# Editing a minibinder against a bacterial DUF1905 protein

The starting design is a 63-residue minibinder that lays its first helix and the strands of its sheet against a bacterial DUF1905 domain-containing protein.

Target sequence: MFEADLVRWPGESAWVFAPVPAEHAPERAGAFGRVPVTATVDGTRWATSVWRDKEAGWLLAVPKRIRAGKDHGDVVRVEVEVDPSRLGT

Starting design: DNKVIINIPSENPEKDFKKLEEITEQFPNAKIIIVRFYFKKGSVIRVTMEKFGGVSIKEIPPQ

The binder's Phe17, Leu20, Phe37, Ile45, Val47 and Met49 meet an aromatic surface formed by the target's Trp15, Phe17, Phe32 and Trp51. Salt bridges and backbone hydrogen bonds lie around it. All structures and outcomes here come from computation, and none has been measured.

Each step edits the binder's parent sequence, meaning the best design so far.

## Step 1: glutamate 14 to glycine, phenylalanine 37 to asparagine, phenylalanine 39 to leucine

The change is predicted to hurt binding badly, leaving no reliable pose. In the parent, Glu14 forms a salt bridge with target Arg65, Phe37 lies against target Trp15, and Phe39 meets target Glu12 and Ser13. Losing the charge or either ring could be responsible.

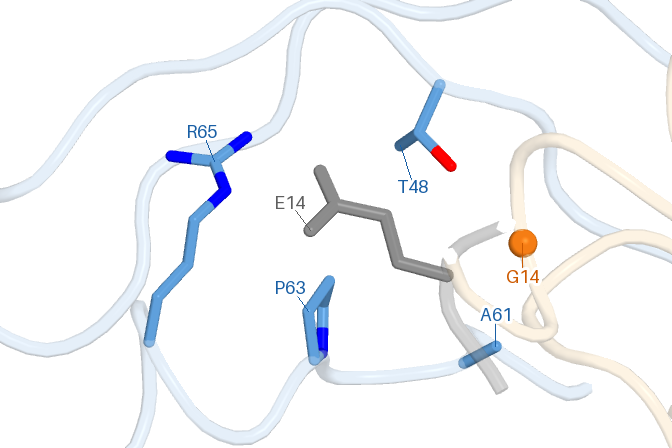
Glutamate 14 to glycine on the parent's pose near target Pro63 and Arg65, with the old side chain gray, the new orange and target residues blue. Dashes in these pictures mark polar contacts in a single prediction; the text counts only contacts that most of the models share.

## Step 2: glutamate 14 to aspartate, serine 43 to threonine

This pair brings no real change in predicted binding. The shorter Asp14 still reaches target Arg65. Thr43 gives up serine's hydrogen bonds to target Glu12, perhaps offset by new contacts with target Trp15 and Pro10.

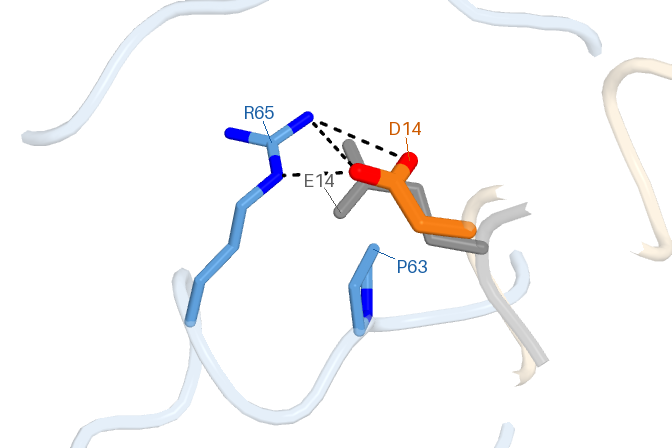
Glutamate 14 to aspartate beside target Pro63 and Arg65.

## Step 3: lysine 41 to arginine, glutamate 50 to valine

The variant's affinity is estimated to be close to the parent's. Arg41 keeps the backbone hydrogen bond to target Glu12. Val50 loses a salt bridge to target Lys54 and a backbone bond to target Phe32, suggesting neither is essential here.

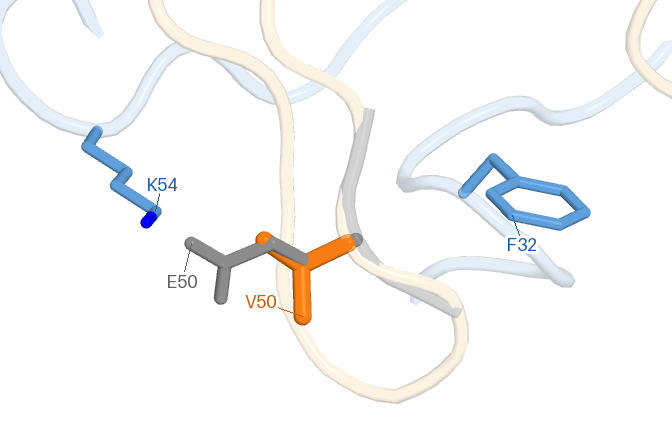
Glutamate 50 to valine near target Phe32 and Lys54.

## Step 4: phenylalanine 27 to leucine, serine 43 to asparagine

Computed against the parent sequence, the outcome is flat for binding. Loop position 27 only grazes target Phe32 with either side chain. Asn43, like threonine, lets go of target Glu12 at little apparent cost.

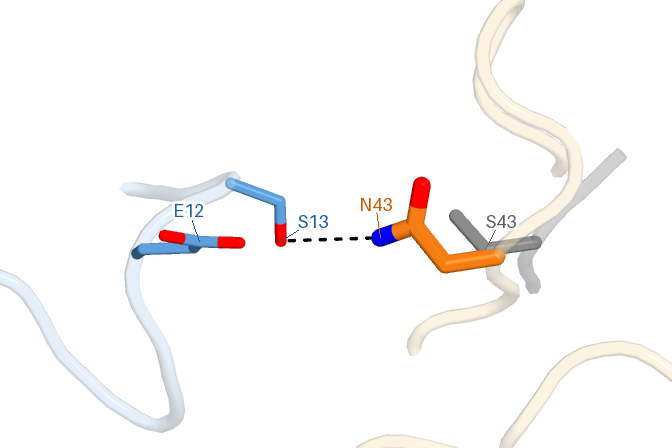
Serine 43 to asparagine near target Glu12 and Ser13.

## Step 5: serine 43 to isoleucine, methionine 49 to leucine, valine 55 to isoleucine

The change is predicted to be neutral. Leu49 preserves methionine's hydrophobic contact with target Phe32 and Trp51. Ile55 keeps its backbone bonds and adds packing against target Arg52 and Asp53, while Ile43 loses target Glu12. The starting design remains the parent.

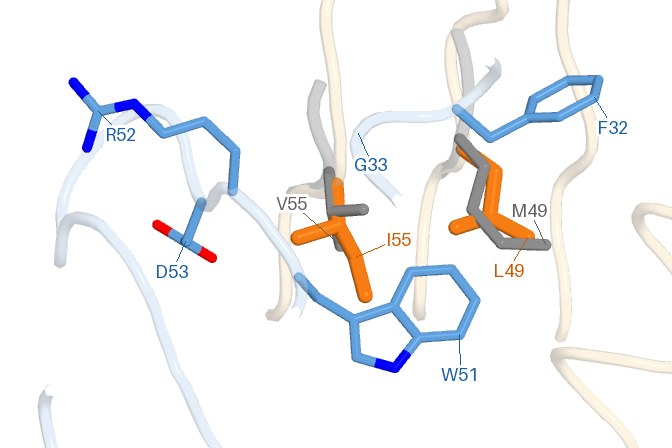
Valine 55 to isoleucine and methionine 49 to leucine around target Phe32, Trp51 and Asp53.

## Step 6: glutamate 14 to leucine, leucine 20 to isoleucine, glutamate 50 to alanine

These edits give a worse predicted binder. Leu14 trades the salt bridge with target Arg65 for contact with target Lys64, and Ala50 loses glutamate's polar contacts. Ile20 still meets target Trp51, though its branched shape may suit the helix less well.

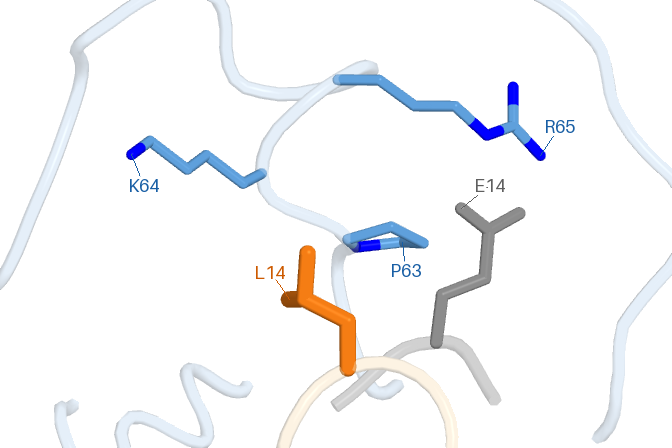
Glutamate 14 to leucine near target Pro63, Lys64 and Arg65.

## Step 7: glutamate 14 to glutamine, glutamate 25 to leucine, glycine 54 to proline

Affinity is estimated to be higher than the parent's, and all three edits carry forward. Gln14 and Leu25 give up salt bridges to target Arg65 and Arg34, but binder Glu21 now pairs with Arg34. Leu25 touches target Thr89. Pro54 rests against target Lys54 and may stiffen a loop that glycine left flexible, though no edit can claim the gain alone.

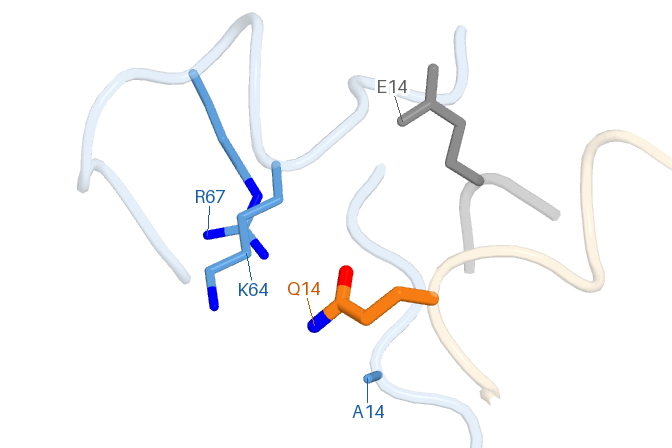
Glutamate 14 to glutamine near target Ala14, Lys64 and Arg67, with the old binder laid onto the new pose.

## Step 8: glutamine 14 to aspartate, proline 54 to glycine, valine 55 to isoleucine

Against the new parent, the computed outcome is negative for binding. Asp14 restores the salt bridge to target Arg65 and Ile55 adds contact with target Asp53, yet Gly54 loses proline's packing. The result fits a useful role for proline without isolating it.

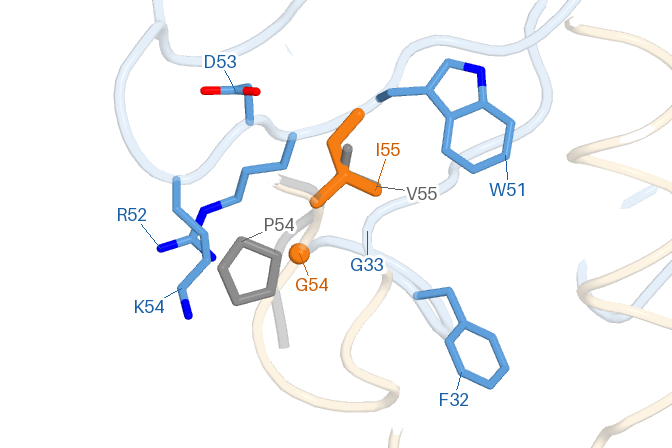
Valine 55 to isoleucine and proline 54 to glycine along target Trp51 to Lys54.

## Step 9: alanine 30 to glutamate, methionine 49 to arginine

The change is predicted to hurt binding severely, with no dependable pose. Ala30 sits at the fringe, whereas Met49 lies against target Phe32 and Trp51. Burying a charge in that hydrophobic spot is the likelier problem.

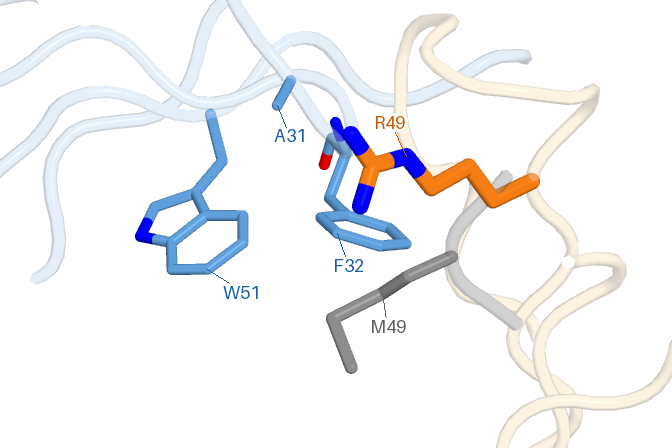
Methionine 49 to arginine on the parent's pose near target Phe32 and Trp51.

## Step 10: glycine 42 to valine, glutamate 50 to aspartate

This pair makes a far worse predicted binder, without a settled pose. Gly42 sits near target Glu12, at the start of a strand where valine may not fit the backbone's bend. Glu50's bond to target Phe32 uses its backbone, which aspartate could in principle also offer.

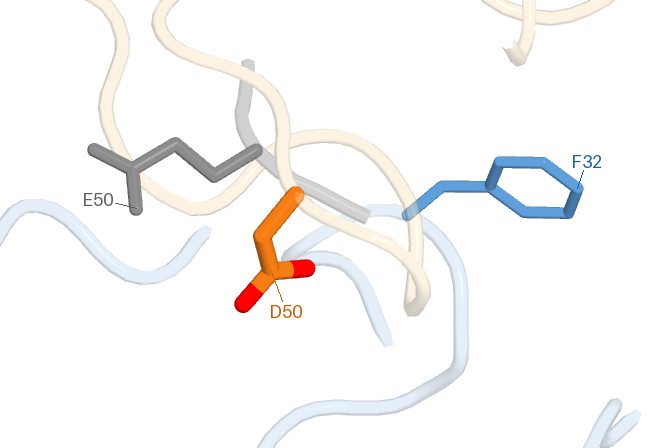
Glutamate 50 to aspartate near target Phe32.

## Step 11: phenylalanine 27 to tyrosine, lysine 40 to glutamate, glutamate 50 to aspartate

Estimated affinity falls below the parent's. Asp50 keeps the backbone bond, pointing to Val42 as the larger problem in the previous step. Tyr27 and Glu40 remain peripheral, though Glu40 may repel target Glu12. Binder Glu21 also loses its hydrogen bond to target Ser49.

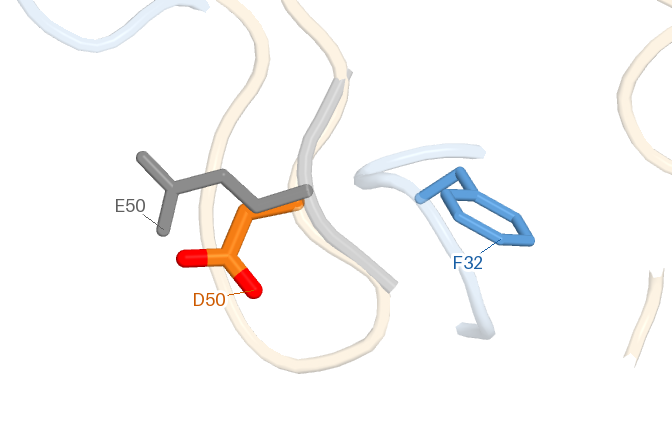
Glutamate 50 to aspartate beside target Phe32.

## Step 12: proline 13 to glutamate, leucine 25 to glutamate, proline 54 to glycine

The computed outcome is negative for binding. Glu13 hydrogen-bonds to the backbone of target Val16, and Glu25 regains target Arg34 while binder Glu21 loses that salt bridge. Gly54 again sheds proline's packing. Removing both prolines may cost more in rigidity than the new bonds repay.

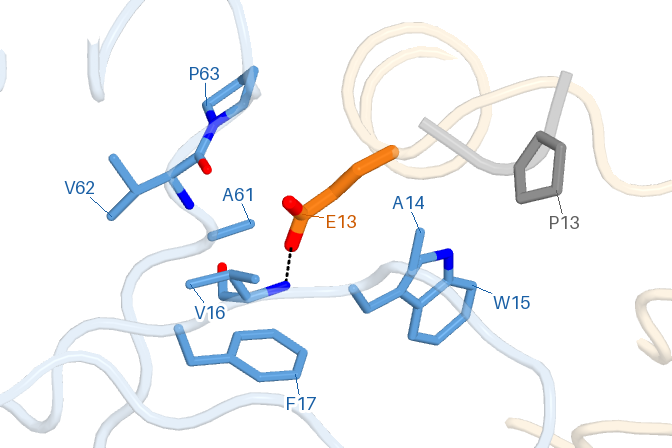
Proline 13 to glutamate near target Trp15, Val16 and Ala61, with the old binder laid onto the new pose.

## Step 13: phenylalanine 17 to leucine, leucine 20 to valine, proline 28 to phenylalanine

The change is predicted to hurt binding sharply, and the pose becomes uncertain. Binder Phe17 normally nestles among target Trp15, Phe17, Trp51 and Ala61, with Leu20 also against Trp51. Shrinking both probably leaves a gap, while replacing peripheral Pro28 may disturb its loop.

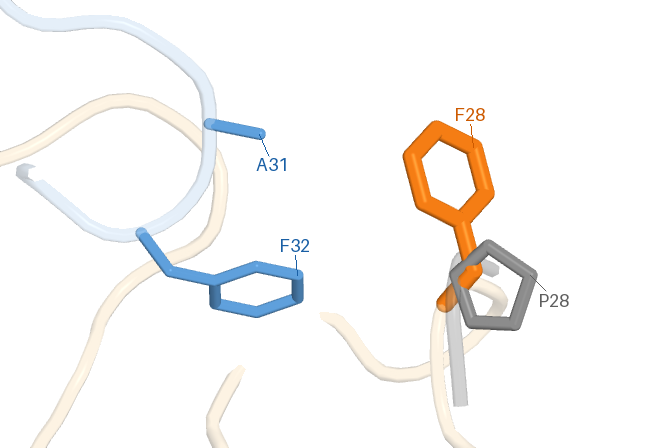
Proline 28 to phenylalanine on the parent's pose near target Ala31 and Phe32.

## Step 14: glutamate 21 to leucine, lysine 51 to glutamate, lysine 58 to glutamate

These edits yield a much worse predicted binder, with no reliable pose. Leucine cannot reproduce Glu21's bonds to target Arg34, Arg86 and Ser49. Glu58 puts a like charge opposite target Glu55, and Glu51 replaces a lysine that lies against target Ala31 and Phe32.

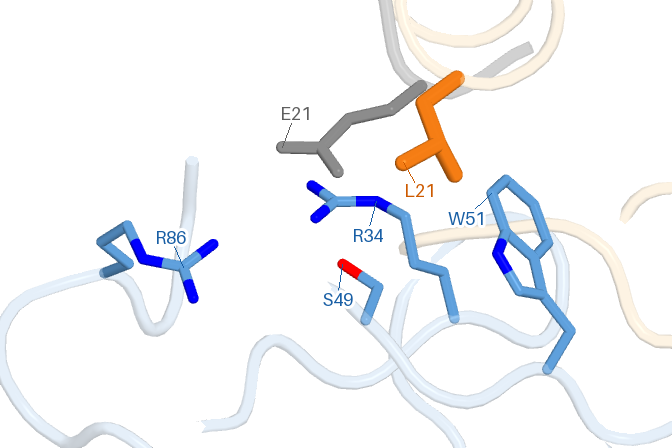
Glutamate 21 to leucine on the parent's pose near target Arg34, Ser49 and Arg86.

## Step 15: phenylalanine 27 to valine, methionine 49 to tryptophan

Affinity is estimated to be far below the parent's. Val27 stays marginal. Trp49 touches target Phe32 but loses Trp51, and neighboring Glu50's backbone bond to Phe32 disappears. The large ring probably crowds the site.

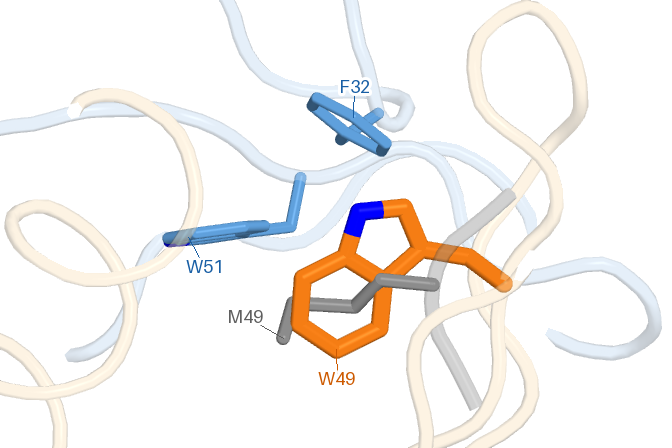
Methionine 49 to tryptophan near target Phe32 and Trp51.

## Step 16: phenylalanine 17 to tyrosine, phenylalanine 37 to tyrosine, glycine 53 to leucine

The computed outcome is strongly negative, with no trustworthy pose. Both phenylalanines contact target Trp15, where added hydroxyls may be buried without partners. Leucine could also distort the loop where Gly53's backbone bonds to target Gly33.

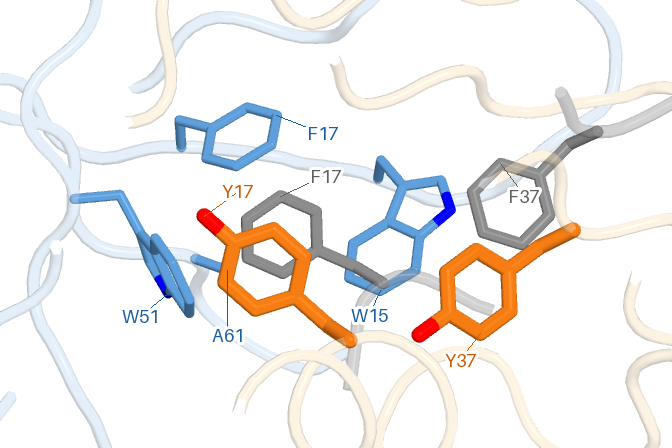
Phenylalanines 17 and 37 to tyrosine near target Trp15, Phe17, Trp51 and Ala61.

## Step 17: phenylalanine 39 to isoleucine, lysine 51 to phenylalanine, proline 54 to tryptophan

The change is predicted to hurt binding greatly. Ile39 loses its hold on target Glu12 and Ser13, and Phe51 loses lysine's packing and backbone bond at target Phe32. Trp54 still meets target Lys54, but the interface appears to loosen at both loops.

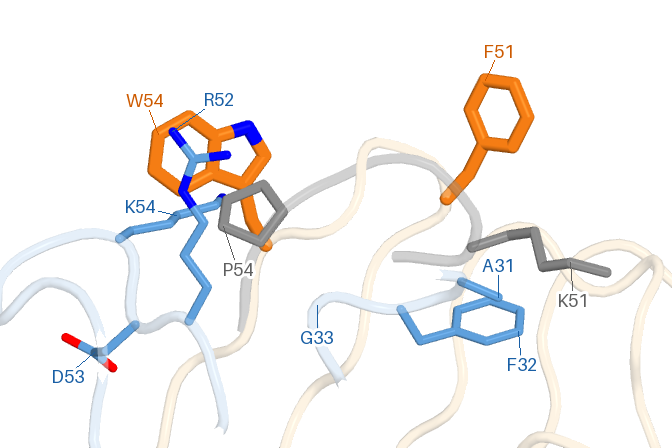
Proline 54 to tryptophan and lysine 51 to phenylalanine near target Phe32 and Lys54.

## Step 18: glutamate 21 to aspartate, methionine 49 to phenylalanine

This pair gives a worse predicted binder. Asp21 still bonds to target Arg34 and Ser49 but no longer reaches Arg86. Phe49 meets target Phe32 and Trp51, yet Glu50's backbone bond disappears, as with tryptophan, again suggesting crowding.

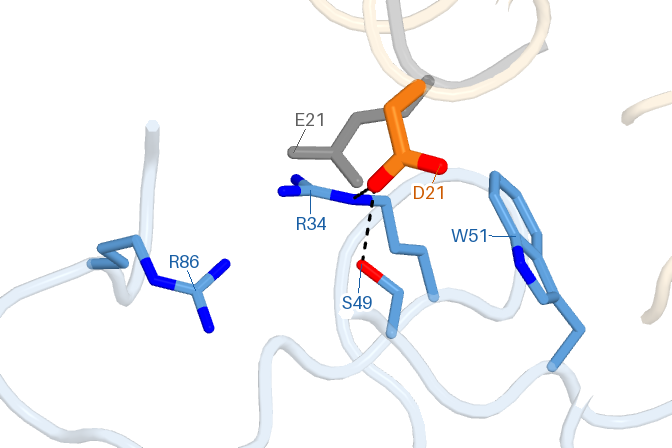
Glutamate 21 to aspartate near target Arg34, Ser49 and Arg86.

## Step 19: valine 55 to isoleucine, glutamate 59 to glutamine

Affinity is estimated to be higher than the parent's, and both edits are kept. Ile55 retains target Trp51 and its backbone bonds while adding contact with target Asp53. Gln59 removes a charge but only brushes target Pro10 and Gly11. Elsewhere, Gln14 gains a hydrogen bond to the backbone of target Lys64. Ile55 also appeared in neutral and worse variants, so it cannot take sole credit.

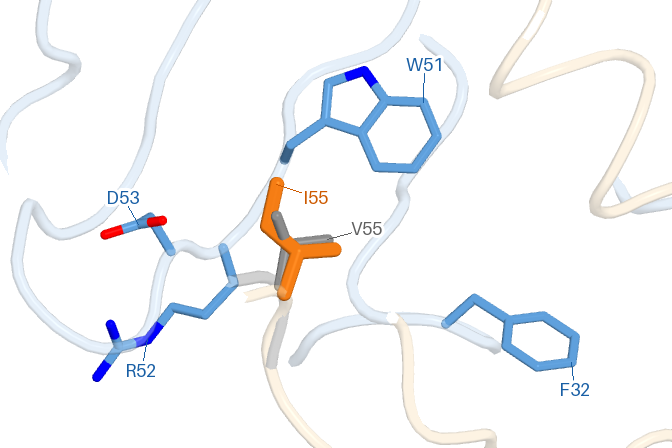
Valine 55 to isoleucine near target Trp51, Arg52 and Asp53.

## What this target wants

The best design comes from step 19 and carries Gln14, Leu25, Pro54, Ile55 and Gln59. It is predicted to bind far better than the start, with a confidently modelled interface.

Final design: DNKVIINIPSENPQKDFKKLEEITLQFPNAKIIIVRFYFKKGSVIRVTMEKFGPISIKQIPPQ

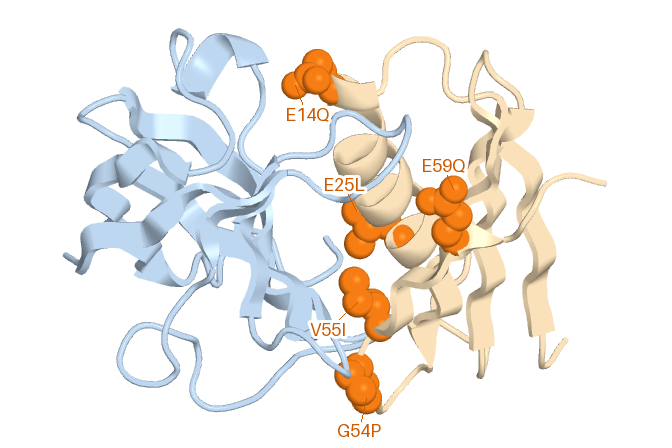
The final complex, with the target pale blue, the binder pale orange and side chains that differ from the start as orange spheres.

The predictions favor a closely fitted hydrophobic center over the target's aromatic residues: binder Phe17, Phe37 and Phe39, Leu20, and methionine or possibly leucine at 49. Variants that shrink these residues, add hydroxyls, or put a ring or charge at 49 fare worse, although always alongside other edits.

Around that center, they favor Glu21 facing the target's arginines and Ser49, Lys58 opposite target Glu55, and Lys51 against target Phe32. Gly42 and Gly53 seem best left small, with Pro54 and Ile55 where the binder's backbone pairs with target Arg52 and Lys54. Position 43 tolerates several side chains, and restoring salt bridges at 14 or 25 brings no predicted gain in the combinations tried.